Recognition of tRNA-specific adenosine deaminase by a helical minibinder

The target was a tRNA-specific adenosine deaminase from Pseudomonadota, an enzyme that converts adenosine to inosine in transfer RNA.

Target sequence: MINPQDERAMRIALDQALNAQLAGEVPVGAVIMREGQVLATGYNRPITTHDPTAHAEIVAMRHAAHLLENYRLPDCELYVTLEPCAMCAMAIMHARFKRVVFGAFDPKTGAAGSVVDLFAQPQLNHHTVVQGGVLADASAQMLREFFAQRRALQRAERDAQLPVPDDPGDEPIPTGDACELPMHDEPGSS

The site combined a helical stretch, running from A136 to R158, with loop residues L82, F105 to K108, and V115. The binder was a helical miniprotein of 65 residues that initially had no reliable placement on the target.

Starting binder: QSPEEAEDAEIAIYMWYDEIMQEARTPEQIRAIGRRFRALSPRDFALFLEYLKENDREVYDIVTQ

Co-folded model of the target and the binder:
């Protein structure tokens, strides 16, 4: 049975995922709740910030830690739309989050059960409570739409690079010897 | 075969195909990504090959070499 407060928090995380989508990033969003109120948010932005660690969870927890002036967030709950990867799982436990809630499972990199389960390792000295599947259908749908859009753009780019066919009305001109195009600057040289 | 398994396979296919399209520059890199996907989930990889056969034959031919 899904807790209504968890659904509300996950909807806020889904709104953050829209910001990632609009920026051309994989649409993952996060919100950090403390005492039932929003403390900080974040969305996935590693491409636009040139930061390989800028996953939604990391962006949100850096903001929360700054606001609380503490890297430990033991009274906080993290909501994220996609199962945390191993980097984020370890960051979550290092920050001492009381609980993490995620939406869709990540079959490629998920570290809360899909590929590995770092939260279930008793040798790791922090035991954040983990729950998945909250609004998972909405999270998964947003991912599907994003990847479909990216595929369509990539297909259009490949099709635009096809050779131009000869028109029957065009005179074949020996282009290598008799016709020079105007000089033009190439962007990005040097 | 549960609905959850079918949904997981679809997401996996999209994530791995996207990695090929975004990261690979050579056929050898495409094959390396394919090997990682197969090692992680042989069942989802088999479904991925069916997807490629219908949706991107060039990548299919490279991955199956």
């Amino acid at each position: 049975m899904i807790n209504p407060q968890d659904e509300r928090a996950m909807r806020i995380a889904l709104d953050q995922a829209l910001n990632a989508q609009l920026a051309g990033e994989v649409p993952v969003g996060a919100v950090i709740m403390r005492e039932g109120q929003v403390l900080a948010t974040g969305y996935n932005r590693p491409i636009t910030t040139h930061d390989p660690t800028a996953h939604a969870e990391i962006v949100a927890m850096r903001h929360a830690a700054h606001l609380l002036e503490n890297y430990r967030l033991p009274d906080c709950e993290l909501y994220v739309t996609l199962e945390p990867c191993a980097m984020c799982a370890m960051a979550i436990m290092h920050a001492r989050f009381k609980r993490v809630v995620f939406g869709a499972f990540d079959p490629k990199t998920g570290a809360a059960g899909s590929v590995v389960d770092l939260f279930a390792q008793p040798q790791l000295n922090h035991h954040t409570v983990v729950q998945g599947g909250v609004l998972a259908d909405a999270s998964a749908q947003m991912l599907r739409e994003f990847f479909a859009q990216r595929r369509a753009l990539q297909r259009a780019e490949r099709d635009a690079q096809l050779p131009v066919p000869d028109d029957p009305g065009d005179e074949p001109i020996p282009t290598g010897d008799a016709c020079e195009l105007p000089m033009h600057d190439e962007p990005g040289s040097s | 075969q549960s609905p959850e398994e079918a949904e997981d396979a679809e997401i996996a296919i999209y994530m791995w195909y996207d990695e090929i399209m975004q990261e690979a520059r050579t056929p050898e890199q495409i094959r390396a990504i394919g090997r990682r996907f197969r090692a992680l989930s042989p069942r989802d990889f088999a479904l991925f090959l069916e997807y490629l056969k219908e949706n991107d034959r060039e990548v299919y031919d490279i991955v199956t070499q």

All structures and changes in binding were computed, and none was measured. Each round began from the best design so far.

Round 1 tested Y14N, and the variant's predicted hold on the target was looser than the starting design's. The mutation replaced a broad aromatic ring in the binder's first helix with a short amide. This may have removed useful packing surface, but neither version could be placed well enough to tell. Y14 was kept.

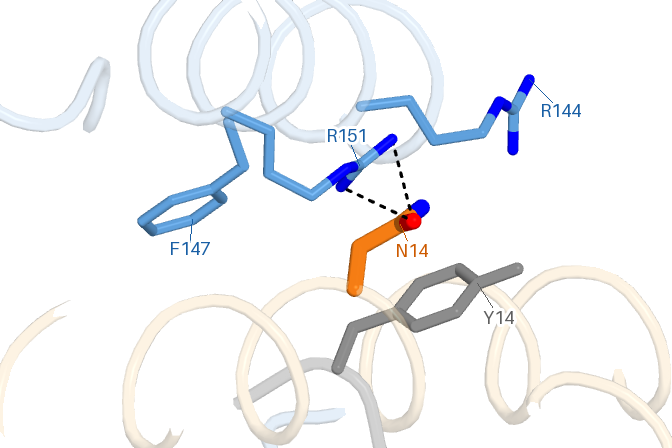
Y14N is shown with target R144, F147 and R151, with the old side chain in gray, the new one in orange and target residues in blue. Throughout, dashed lines are the polar contacts of just the one model drawn; the text goes by what most predictions agree on, which may be fewer bonds.

In round 2, I11E was predicted to make the binder less sticky toward the target. A branched hydrocarbon in the first helix became a carboxylate, which is costly to shield from water. That cost was a possible cause, though there were no trustworthy contacts before or after to confirm it. I11 stayed.

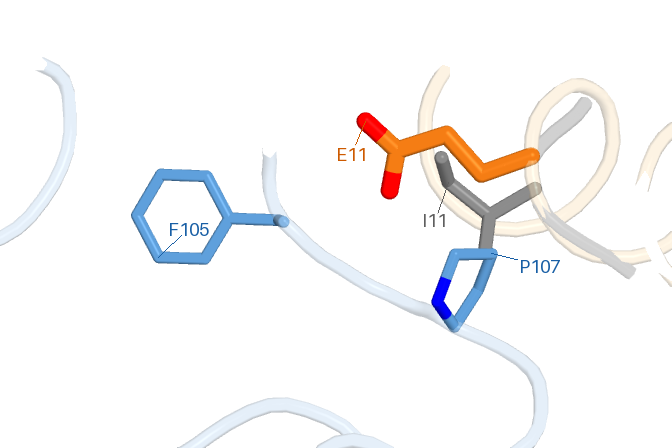
I11E is shown with target F105 and P107, with the old binder laid onto the new pose.

With M21Q, in round 3, the complex was expected to be about as stable as before. Where the methionine version had no settled placement, the glutamine in the first helix lay against target Q154 and formed a hydrogen bond with it. Such a bond may only repay what the amides lose in leaving water. The mutation was not carried forward.

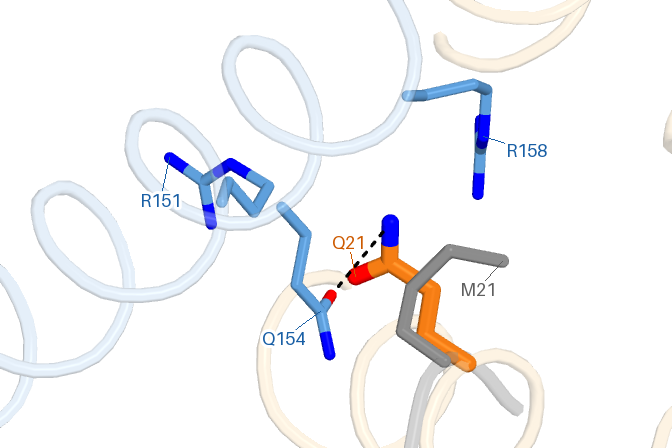
M21Q is shown with target R151, Q154 and R158.

Round 4 introduced L40F, and the computed hold was looser than that of the best design so far. The aromatic ring may have been too bulky for this leucine's place in the second helix, but the binding geometry was uncertain in both designs. L40 was retained.

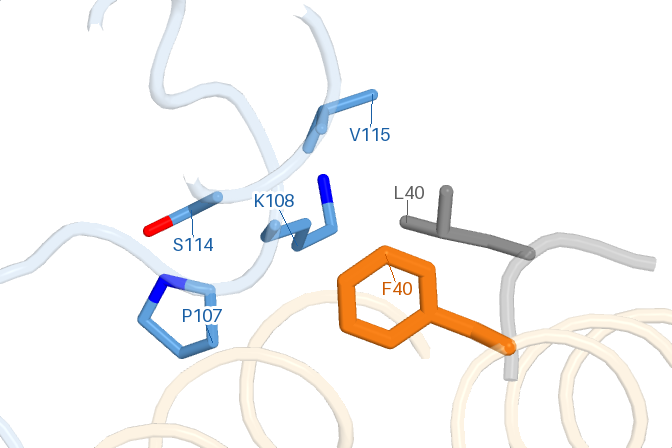
L40F is shown with target P107, K108, S114 and V115.

In round 5, M15R rendered the modelled binder less sticky. A flexible, nonpolar side chain in the first helix became a positively charged one, plausibly a poor match for a site already rich in basic residues. Neither design gave dependable contacts to test that idea, and M15 remained.

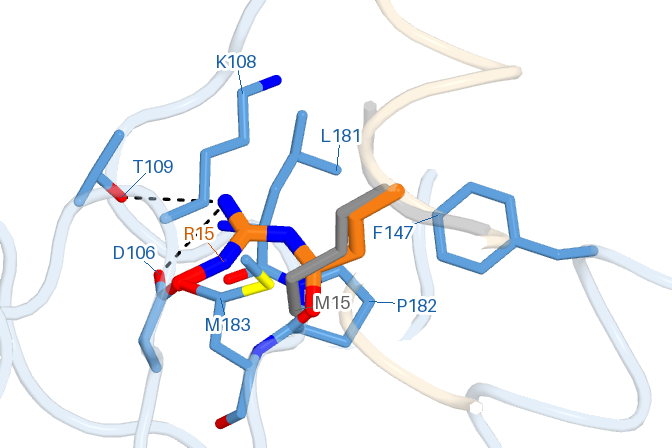
M15R is shown with target D106, K108, F147 and nearby residues, with the old binder laid onto the new pose.

Once the binder acquired E7M, in round 6, the complex was predicted to be more stable. The previously unsettled binder now took a defined position, with M7 of its first helix resting on target D137 and A140. Glutamate had probably been repelled by the aspartate, whereas methionine could approach it and cover the alanine's methyl group. This variant became the best design so far.

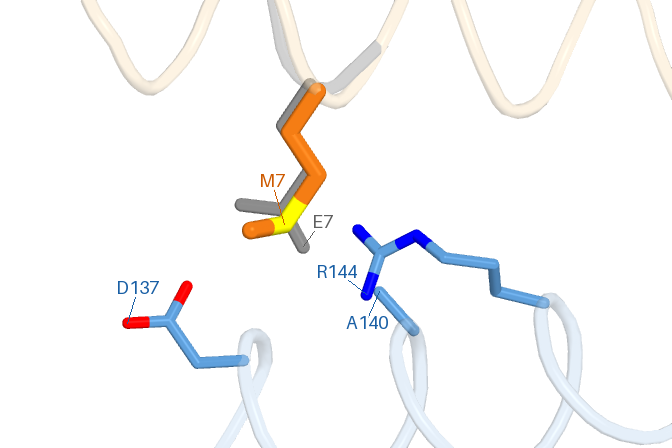
E7M is shown with target D137, A140 and R144, with the old binder laid onto the new pose.

Round 7 added Y51F, and against the E7M design the predicted hold was firmer. Tyrosine in the third helix had only grazed target R151, while phenylalanine packed against it. Losing the hydroxyl may have let the ring settle closer to the arginine. The binder also shifted, and its M15 exchanged contact with target P107 for contact with L82. Y51F was carried forward.

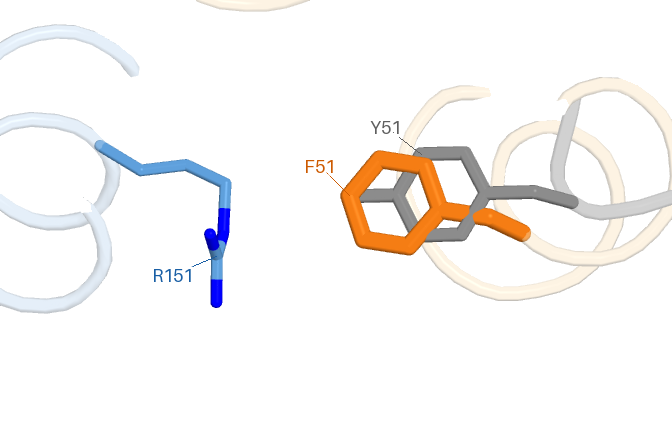
Y51F is shown with target R151.

In round 8, D56Y was computed to leave the binder less sticky. The aspartate, in a binder loop, had formed a salt bridge with target R158. In a shifted pose, tyrosine instead packed against target R151 and R155 and hydrogen-bonded to them. These contacts apparently did not make up for losing a negative charge beside the arginines, and the mutation was dropped.

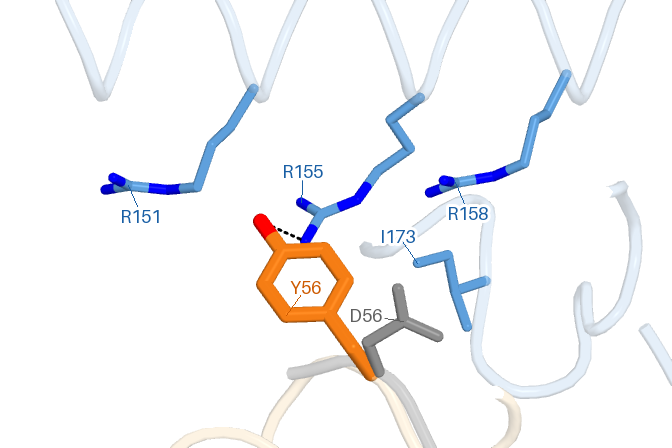
D56Y is shown with target R151, R155, R158 and I173, with the old binder laid onto the new pose.

With I11M, in round 9, the predicted stability of the complex was about unchanged. Isoleucine had touched target P107 and A140, and the longer methionine reached L143 and R144 as well. As the binder moved, its M15 regained target P107, but its M7 lost A140. The gains and losses may have cancelled, and I11 was kept.

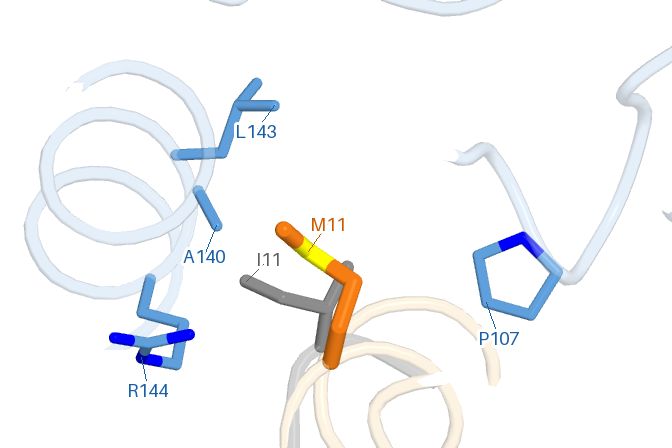
I11M is shown with target P107, A140, L143 and R144.

Round 10 tested L40Y, whose predicted hold was far looser than that of the best design so far. Leucine had rested against target K108 and V115, and with tyrosine the binder could no longer be placed reliably. Together with L40F, this suggested that the position had little room for a rigid aromatic ring. Leucine stayed.

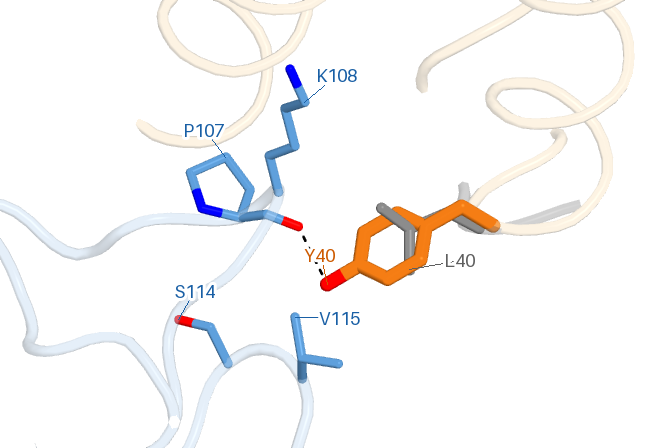
L40Y is shown with target P107, K108, S114 and V115.

In round 11, A24P made the binder much less sticky in the prediction. The alanine, in the loop after the first helix, had made no lasting contact with the target, yet the proline variant lost its defined placement. Proline restricts the backbone and may have distorted the turn between the helices. The mutation was discarded.

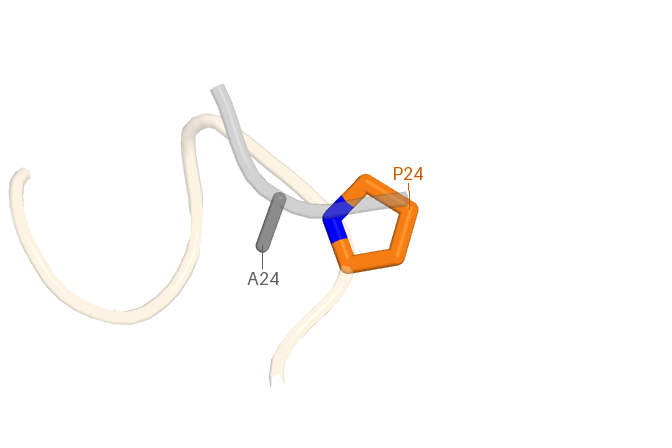
A24P is shown with no target residue close enough to be drawn.

Given I62N, in round 12, the complex was expected to be less stable. Neither residue, in the binder's fourth helix, touched the target consistently, so direct contacts did not explain the result. The pose shifted, perhaps because isoleucine had helped hold the binder's own helices together. I62 was retained.

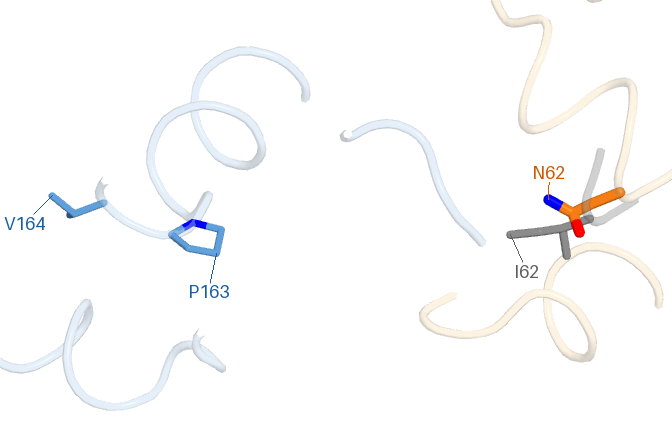
I62N is shown with target P163 and V164.

Round 13 introduced N55E/D56N, and the predicted hold was far firmer than that of the best design so far. N55, at the end of the third helix, had lacked a steady partner. E55 lay against target R151 and R155, formed salt bridges with R155 and R158, and made a backbone hydrogen bond with R158. Position 56 gave up its salt bridge to R158 but still touched that residue. The pose also shifted, bringing binder R25 against target M183.

In effect, the negative charge moved onto a longer neighbouring side chain, which probably reached the arginines more easily. Neither mutation was tested alone, so the credit belonged to the pair, and both were carried forward.

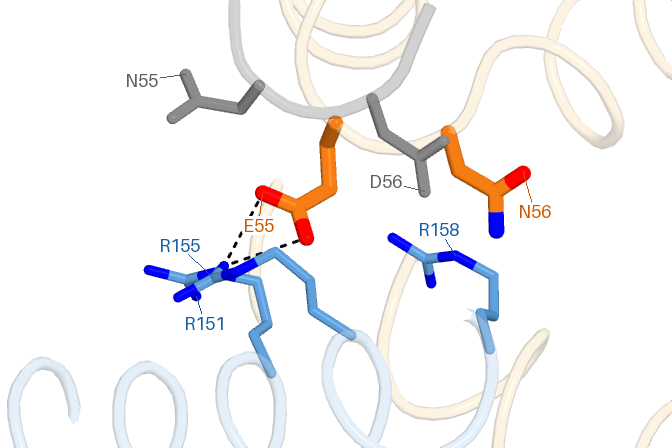
N55E/D56N is shown with target R151, R155 and R158.

In round 14, E10G was predicted to render the binder less sticky. The glutamate in the first helix had packed against target R144 and formed a salt bridge with it, while glycine made no steady contact. The binder moved so that I11 met target R144 and M15 met P107, while R25 left M183. The lost ion pair was a likely cause, possibly compounded by glycine's tendency to weaken helices. E10 stayed.

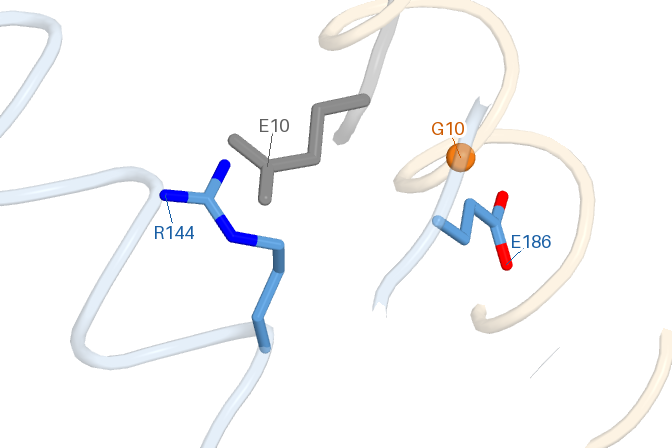
E10G is shown with target R144 and E186.

With E10Q, in round 15, the modelled complex was less stable. Glutamine preserved the packing against target R144 but not the salt bridge, and in the shifted pose binder R25 again left target M183. Since glutamine is close to glutamate in size and suits a helix, the two rounds pointed to charge as the important property here. E10 was again kept.

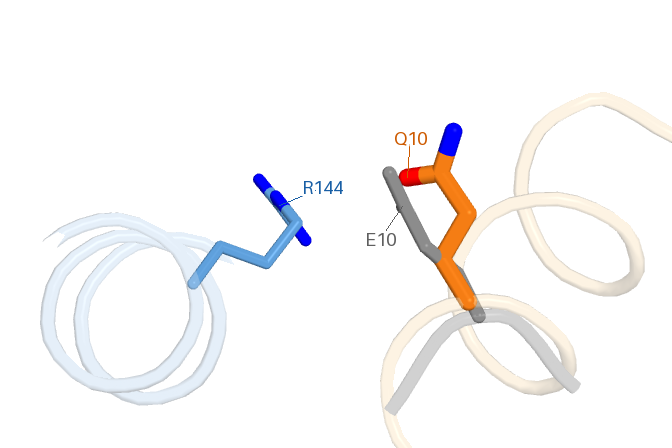
E10Q is shown with target R144.

Round 16 tested D8N, and the computed hold was firmer than that of the best design so far. Aspartate in the first helix had merely brushed target P107, and asparagine made similarly faint contact with F105 and P107, which explained little. As the pose shifted, binder M7 renewed its contact with target D137, and R25 lost M183. A neutral amide may have been easier to accommodate beside the nonpolar loop residues. D8N was adopted.

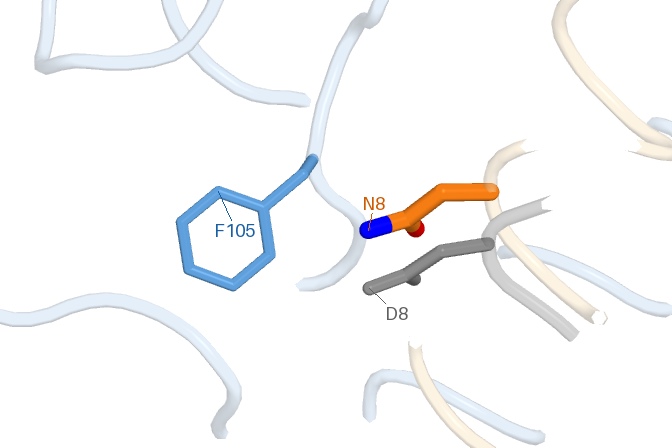
D8N is shown with target F105.

The best design overall carried E7M/D8N/Y51F/N55E/D56N. It was predicted to bind far better than the starting design, and its interface was modelled with confidence.

Final binder: QSPEEAMNAEIAIYMWYDEIMQEARTPEQIRAIGRRFRALSPRDFALFLEFLKEENREVYDIVTQ

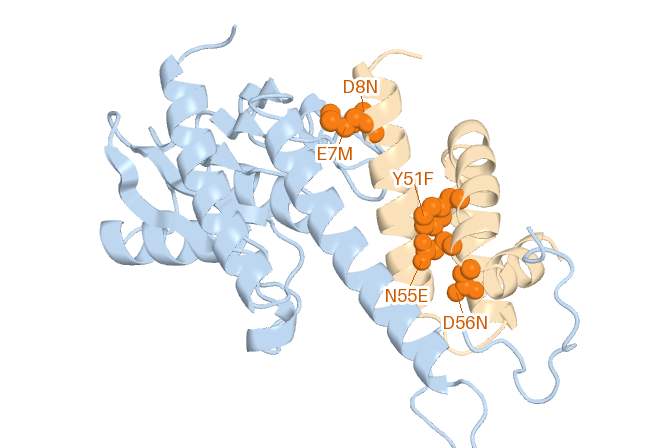
The whole final complex is shown with the target in pale blue, the binder in pale orange and the side chains that differ from the start as orange spheres.

The predictions favored a binder that met this target's basic residues with well-placed acids. Binder E10 paired with target R144, and neither neutral replacement served as well. Binder E55, alongside a neutral N56, bridged target R151, R155 and R158 in the final model. Binder D18 and E19 paired with target R150 and K108, respectively, although neither was varied.

Between these charges, the predictions favored nonpolar packing. Binder M7 covered target A136, D137 and A140, while I11 lay on P107 and A140, where methionine did about as well. The aromatic Y14 rested on target R144, F147 and R151, and the flexible M15 on L82, D106, K108 and F147. Phenylalanine suited binder position 51 against target R151, leucine suited position 40 against V115, and a neutral amide suited position 8. Position 21 accepted methionine or glutamine beside target Q154.

The changes to avoid, by these predictions, were acids at binder positions 7, 8 and 11, arginine at 15, asparagine at 14, aromatic rings at 40, and trading away the acid near target R158. Proline at 24 and asparagine at 62 were also disfavored, which suggested that the interface depended on the fold behind it.